Q: What is the target?

A: It is a GIY-YIG domain-containing protein from Gammaproteobacteria, possibly just one domain of the full protein. The binder is a nanobody.

Q: What are the starting sequences, and where is the site?

A: The target is MKEYLMPIKLAPGVRDNNYFVYVLENPFNNTIFYIGYTGNLKDRFRSHVRKTPSSIEGKARATLIMSIHRAGEEITMTAVKSYSYRGLAMKFESTMIYEAYDRNEPLLNAPSKHLQSNLEWHLNSIPS

The starting nanobody is EVQLVESGGGLVQAGGSLRLSCVASGITFSNGAMAWYRQPPGNERDWVATIFFSITIYADSVKGRFTVSRDNAKNTLYLQMNSLEPEDTATYYCWDFRSEIWGQGTLVTVSS

A model of the two together, with the target as the first chain:
Amino acid sequence: MKEYLMPIKLAPGVRDNNYFVYVLENPFNNTIFYIGYTGNLKDRFRSHVRKTPSSIEGKARATLIMSIHRAGEEITMTAVKSYSYRGLAMKFESTMIYEAYDRNEPLLNAPSKHLQSNLEWHLNSIPS
Amino acid sequence: EVQLVESGGGLVQAGGSLRLSCVASGITFSNGAMAWYRQPPGNERDWVATIFFSITIYADSVKGRFTVSRDNAKNTLYLQMNSLEPEDTATYYCWDFRSEIWGQGTLVTVSS
């Protein structure tokens, strides 16, 4: 991963030194697959692209990210809101995650019963 | 070349409604994140709402009164504004997260 080529974007008005709520996007279908929060976007991006978490949903995310990279593209991280306080970022993140799952968005945030089918939906967007 | 064009602004009395449109060319909206911002006279540009795929998030000041939608077949993003107040007076801009471009804006004036 080249540092200056990290596709990390800030929505207008988002400040660098706040707690951030962000989304990860699949470049092949332009959909989000993960919603998170962090105090440091660069460190969090590196963690997403370099580590395979032990959880089922973390392994699913790592599988998707590696498949996108193998196909010659990168995930995009976009910070969509920032807050001075961590608790507010956590609340906003939780609201977004809940609403996304309620609407059957193909997220890989949780070990839901749709985890494998959401992963497959994303993988099907990647050129063979 | 990517271009966003807002329309639908105008003069409206408090309590009224307007629907703004943002038409894109040079890109396809489908599923990609887009947002509405507004710039009140003499002030900075403020976030209004964002749409991802099928979820929408709103600034507290407009929640319950404004609704974002899009029509991918027409490459158009909409902002339905109801129960308008004088403090909603602003130039409204759409913004595309992928291309990071702005439209030229459309002026909304809400009179007392």

Numbering runs sequentially along each chain, not by an antibody scheme. The site includes a hydrophobic patch around the target's I32, F92 and M96, a polar edge at R103 to E105, and nearby K9, P12 and N30. Every structure here is modeled, and every effect on binding is a prediction, not a measurement.

Q: Each step alters the incumbent, the best design so far. What does R98→P do in the nanobody's CDR3?

A: R98 hydrogen-bonds to the target's N30 and, through its backbone, to K9. The substitution is expected to hurt badly, and the complex can no longer be placed reliably. Proline lacks both the backbone NH and the long polar side chain, which probably costs these bonds.

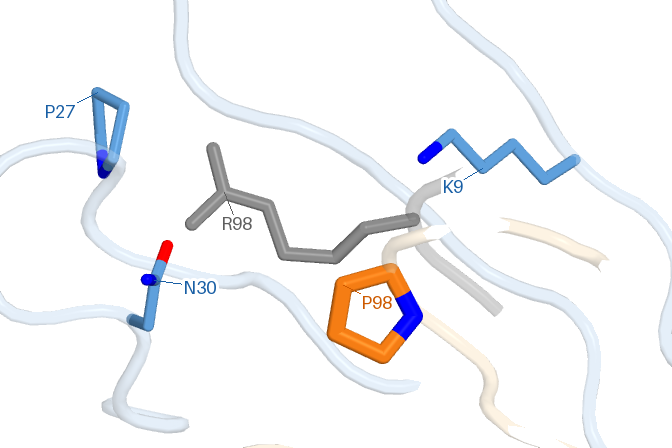
R98→P near target K9, P27 and N30, with the old side chain gray, the new one orange and target residues blue. Dashes in these pictures mark polar contacts in a single prediction; the text follows the consensus of the predictions, so the two can differ.

Q: And F53→N, in CDR2?

A: F53 rests against the target's T31 and E105. This is predicted to be helpful, and the variant becomes the incumbent. N53 hydrogen-bonds to E105, suggesting that a small amide suits this acidic neighbor better than a nonpolar ring.

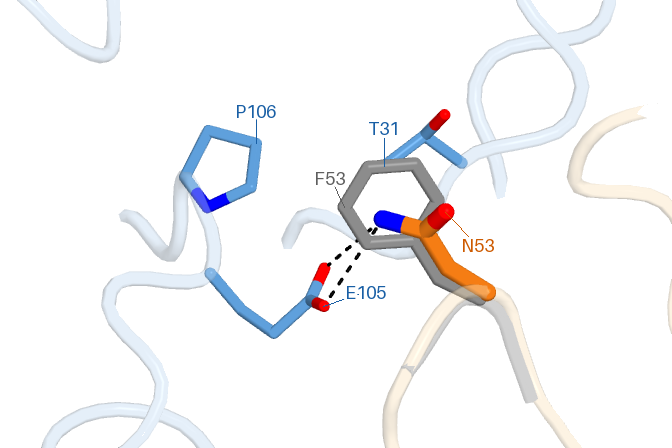
F53→N with target T31, E105 and P106.

Q: What about W95→V, in CDR3?

A: W95 lies against the target's P12. The variant is expected to be a much weaker binder and is dropped. V95 makes no lasting target contact, although the binder's F97 now touches P12. Proline stacks well on aromatic faces, and valine is probably too short to stand in.

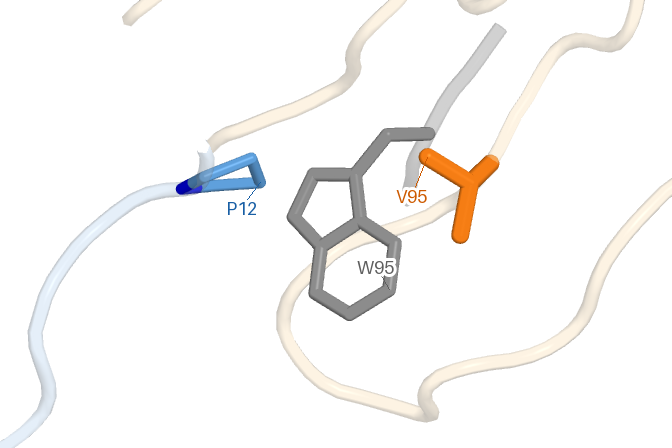
W95→V beside target P12.

Q: How does N31→H/I55→P/F97→L/R98→L fare?

A: In CDR1, N31 grazes target N29, N30 and T31. In CDR2, I55 meets I32, A100 and E105. F97 touches A11 and T78 and makes a backbone bond to K9, while R98 lies against N30. The combination is far inferior by the score, with no dependable binding mode. All three loops change, so no single substitution can be blamed.

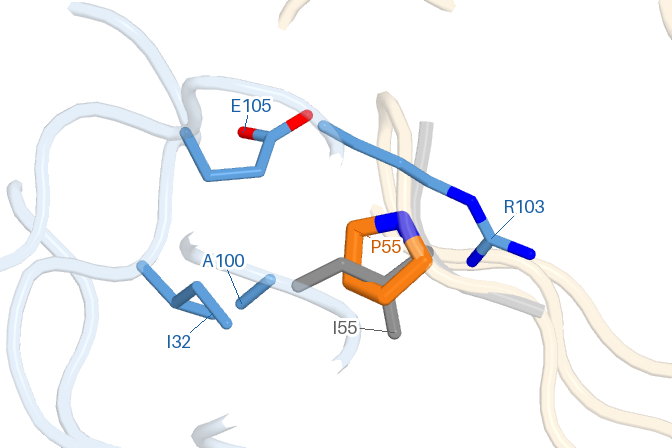
I55→P, laid onto the earlier pose, with target I32, A100, R103 and E105.

Q: What happens with F52→Y/N53→P/S54→T/S99→T?

A: In CDR2, F52 sits among target V23, I32, V80 and M96, N53 bonds to E105, and S54 bonds to R103 and E105. In CDR3, S99 has no regular partner. The set is predicted to be very harmful. Y52 trades V80 and M96 for E25, P53 cannot keep the E105 bond, and T54 loses the backbone bonds. The binder's E100 also loses its salt bridge to K9. Proline may distort the loop, but this step does not isolate it.

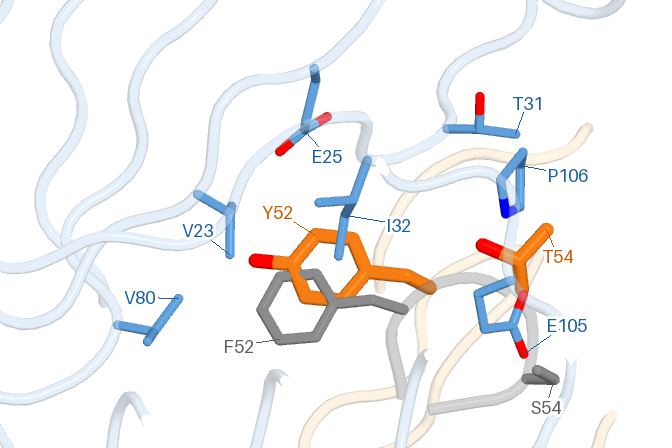
F52→Y/S54→T with target V23, E25, T31, I32, V80, E105 and P106.

Q: What does I55→V do?

A: I55 contacts target I32, A100 and E105. The change is predicted to be harmless but no better, so the incumbent stays. V55 gives up I32 and picks up E99, apparently an even trade.

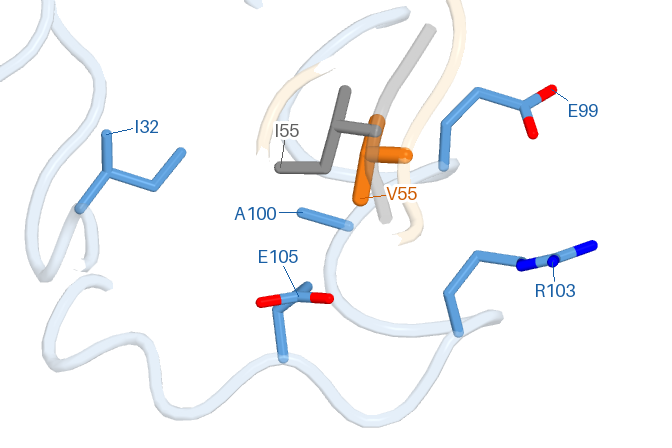
I55→V with target I32, E99, A100, R103 and E105.

Q: And I55→W?

A: The same isoleucine, against I32, A100 and E105, is replaced. This is expected to help, and it is carried forward. W55 keeps those partners and adds target I35, M96, E99 and R103. The broad indole probably fills space that isoleucine leaves open, covering nonpolar residues and the aliphatic stems of charged ones.

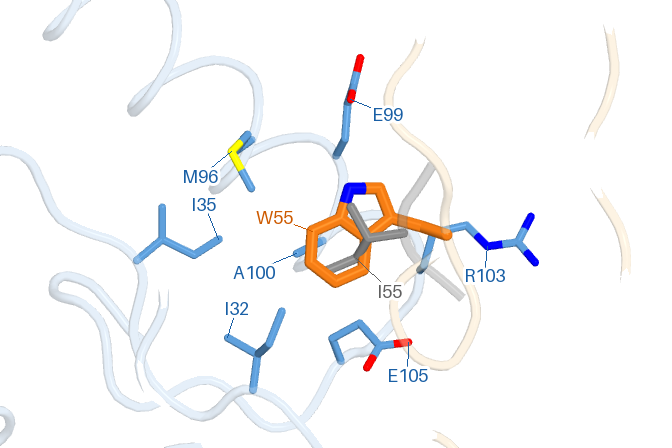
I55→W with target I32, I35, M96, E99, A100, R103 and E105.

Q: What about Y58→L, in CDR2?

A: Y58 has no persistent contact with the target. The variant is inferior by the score and is not kept. L58 has none either, so the contacts do not explain the loss.

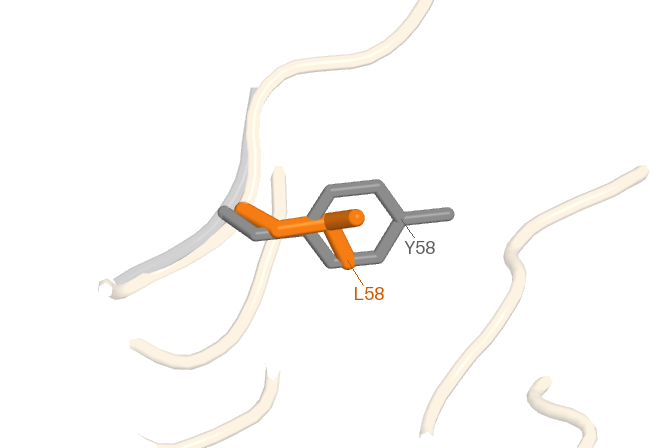
Y58→L, with no target residue close enough to draw.

Q: How does N31→S/F52→Y/S54→R/F97→L do?

A: N31 bonds to the backbone of target N29, F52 occupies the hydrophobic patch, S54 holds R103 and E105, and F97 touches K9, A11 and T78. A much weaker binder is expected. The nanobody shifts: S31 bonds to the backbone of N30, Y52 bonds to E25, and L97 touches only K9. R54 lands near the like-charged R103 without the backbone bonds. Framework Y37 also loses its bond to P12. The damage looks distributed, with no cause isolated.

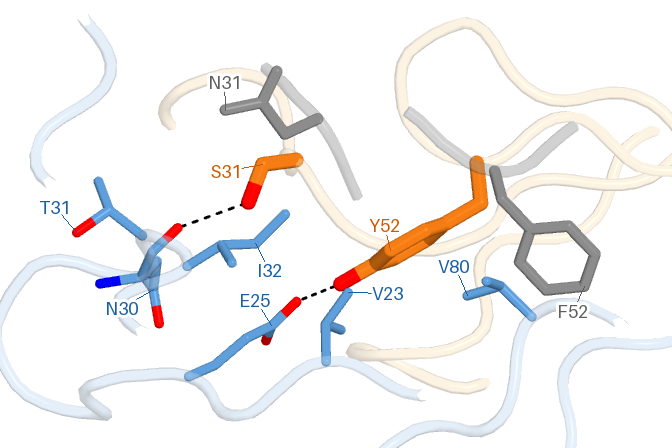
F52→Y/N31→S, with the old binder laid onto the new pose, near target V23, E25, N30, T31, I32 and V80.

Q: What comes of F29→S/F52→Y/W55→I/I57→V?

A: F29, in CDR1, has no stable partner. F52 and W55 cover the hydrophobic patch, and I57, in CDR2, meets target F92 and M96. Together the substitutions are expected to hurt. S29 gains a bond to N30 and V57 keeps its partners, but Y52 loses V23 and M96, and I55 reaches only E99, A100 and E105. Undoing the favorable tryptophan plausibly contributes.

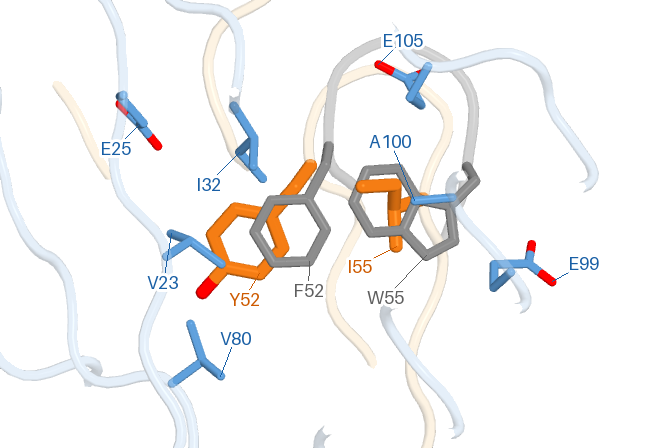
W55→I/F52→Y with target V23, E25, I32, V80, E99, A100 and E105.

Q: What does S54→R do alone?

A: S54 bonds through its backbone to target R103 and E105, with a further bond to E105. The variant is level by the score, leaving the incumbent in place. R54 keeps the backbone bonds and adds one to the backbone of N104, while the binder's N53 loses its E105 bond. Gains and losses seem to cancel.

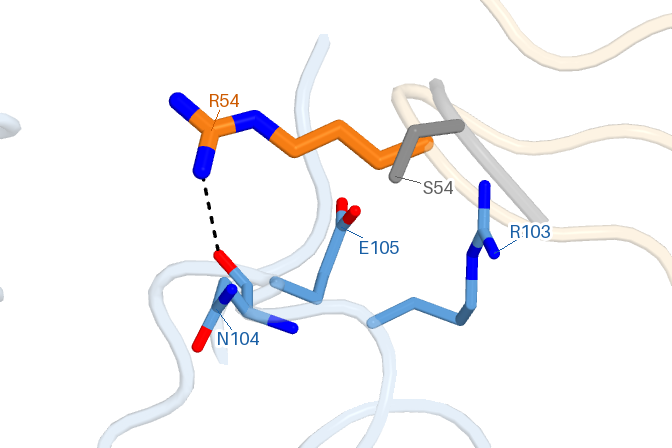
S54→R with target R103, N104 and E105.

Q: And S54→T?

A: The same bonds to R103 and E105 are at stake. The substitution is predicted to be harmless, without gain, and is not adopted. T54 preserves them all, suggesting that the backbone's placement matters more here than the side chain.

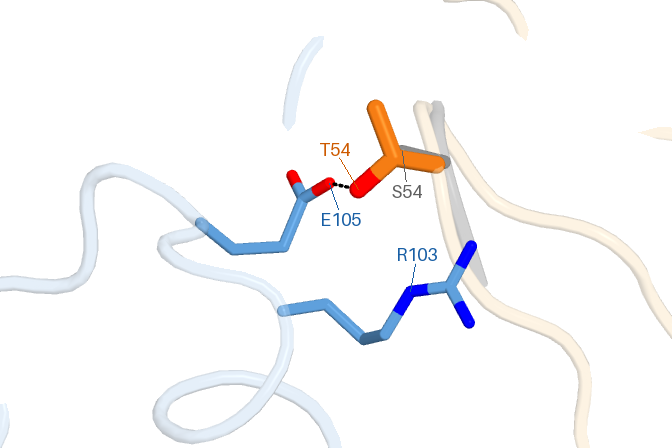
S54→T with target R103 and E105.

Q: What about W55→R?

A: W55 spans the target from I32 and M96 across to R103 and E105. Arginine is predicted to be strongly harmful. R55 forms a salt bridge with E105, but sits near the positive R103 and loses I35, M96, E99 and A100. One ion pair apparently cannot repay the lost packing and likely repulsion.

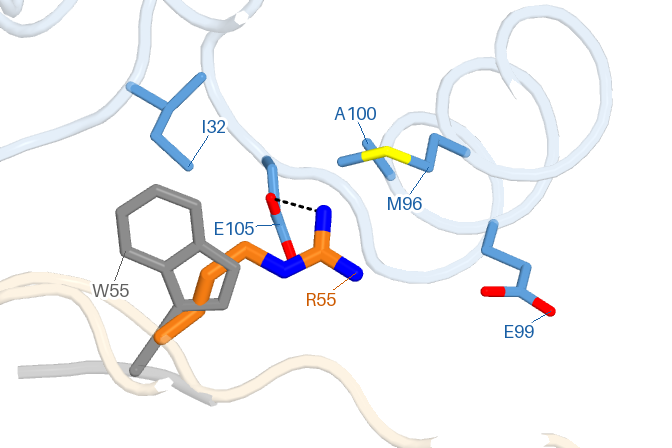
W55→R, with the old binder laid onto the new pose, near target I32, M96, E99, A100 and E105.

Q: How does F52→S fare?

A: F52 nestles among target V23, I32, V80 and M96. The result is far inferior by the score, and its docking is uncertain. Serine probably leaves a cavity against this nonpolar surface.

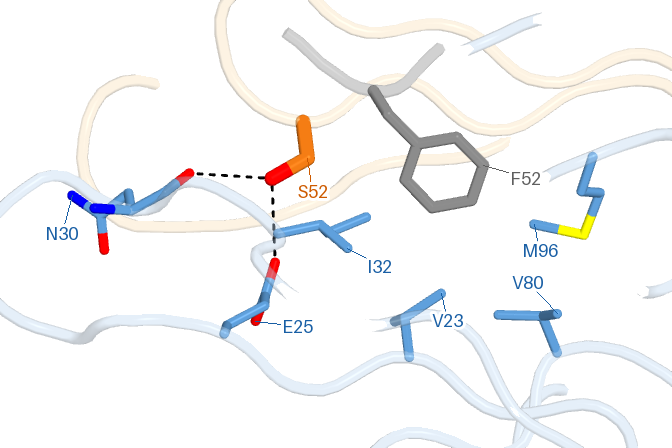
F52→S with target V23, E25, N30, I32, V80 and M96.

Q: What does R98→E do?

A: R98 hydrogen-bonds to the target's N30. Reversing the charge is expected to hurt greatly. E98 merely brushes K9, and the binder's F97 loses its backbone bond to that lysine. Glutamate keeps the backbone NH that proline lacks, so arginine's side chain itself seems to matter.

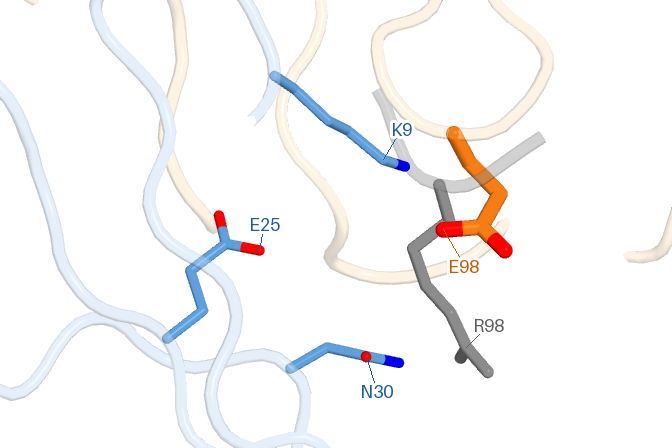
R98→E with target K9, E25 and N30.

Q: What happens with F29→S/F52→Y/S54→R/T56→S?

A: F29 has no regular partner, F52 sits in the hydrophobic patch, S54 bonds to target R103 and E105, and T56, in CDR2, skims E99. This variant is expected to be a much stronger binder and becomes the incumbent. S29 bonds to N30, and Y52 lies against I32 and M96. R54 keeps the backbone bonds, bonds to N104 and touches P106, while S56 still skims E99. The binder's N53 loses its E105 bond, and framework W47 moves from K81 to F92.

No single substitution earns the credit. S54→R alone is neutral, and F29→S/F52→Y also appears in an inferior variant lacking W55, so the benefit may depend on the combination.

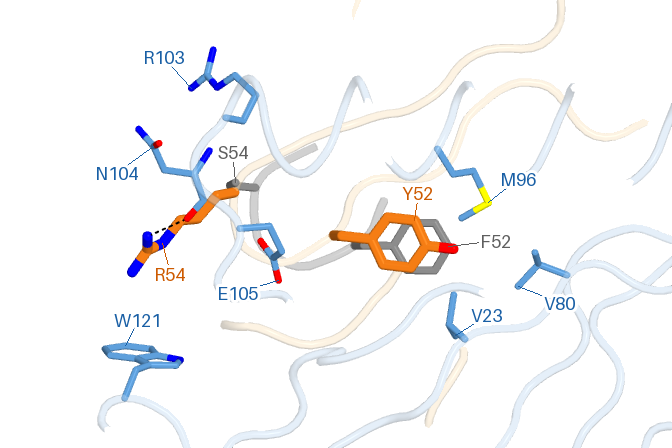
F52→Y/S54→R with target V23, V80, M96, R103, N104, E105 and W121.

Q: And S29→Q?

A: S29 touches and bonds to the target's N30. Glutamine is predicted to be harmless, with no advantage, so serine stays. Q29 hardly reaches N30, which suggests that this bond is dispensable.

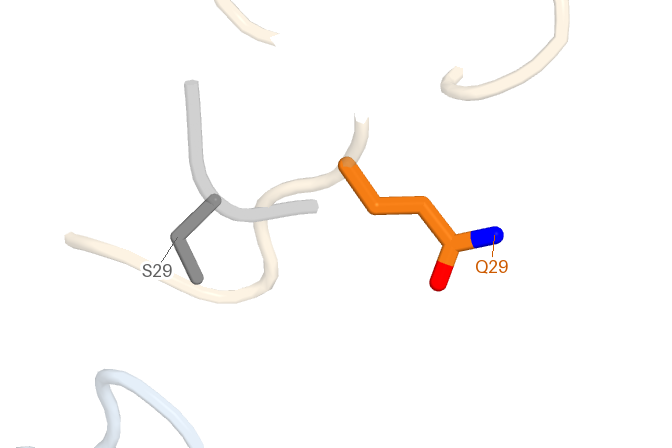
S29→Q, with the old binder laid onto the new pose and no target residue close enough to draw.

Q: What about S29→R/Y52→I/I57→L/F97→A?

A: S29 bonds to target N30, Y52 meets I32 and M96, I57 meets F92 and M96, and F97 meets A11 and T78. The set is predicted to be severely harmful, and no trustworthy arrangement emerges. Losing two aromatic rings is a plausible cause, though the substitutions cannot be separated.

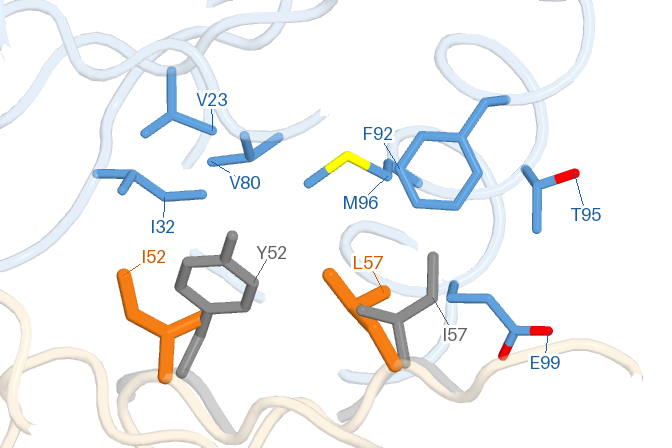
Y52→I/I57→L, laid onto the earlier pose, with target V23, I32, V80, F92, T95, M96 and E99.

Q: Which design is best overall?

A: The one carrying F29→S/F52→Y/F53→N/S54→R/I55→W/T56→S. It is far superior to the start by the score, and its interface is predicted with confidence.

Its sequence is EVQLVESGGGLVQAGGSLRLSCVASGITSSNGAMAWYRQPPGNERDWVATIYNRWSIYADSVKGRFTVSRDNAKNTLYLQMNSLEPEDTATYYCWDFRSEIWGQGTLVTVSS

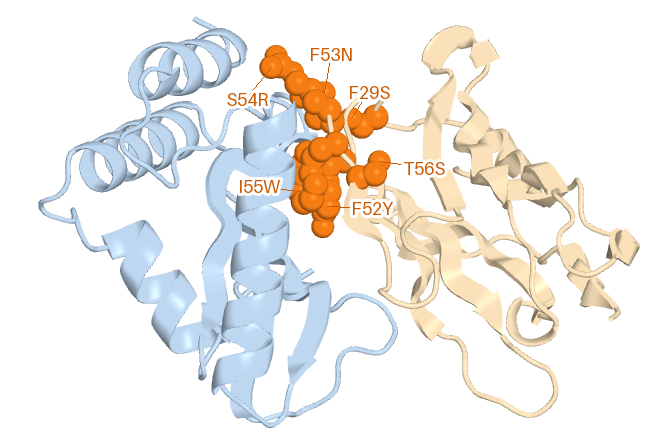
The final complex, with the target pale blue, the binder pale orange and side chains that differ from the start as orange spheres.

Q: What does this target want from a binder?

A: The predictions favor a CDR2 that covers the target's I32, F92 and M96, with an aromatic ring at binder position 52, tryptophan at 55 and an aliphatic side chain at 57. At the polar edge, they prefer asparagine to phenylalanine at 53, and accept serine, threonine or arginine at 54 while its backbone bonds to target R103 and E105 hold.

In CDR3, they favor W95 against target P12 and R98 bonding to K9 and N30. F97 and E100 contact the target too, but neither is tested alone. The predictions argue against serine at 52, arginine at 55, valine at 95, and proline or glutamate at 98. They also disfavor leucine at 58, although that position lies off the interface.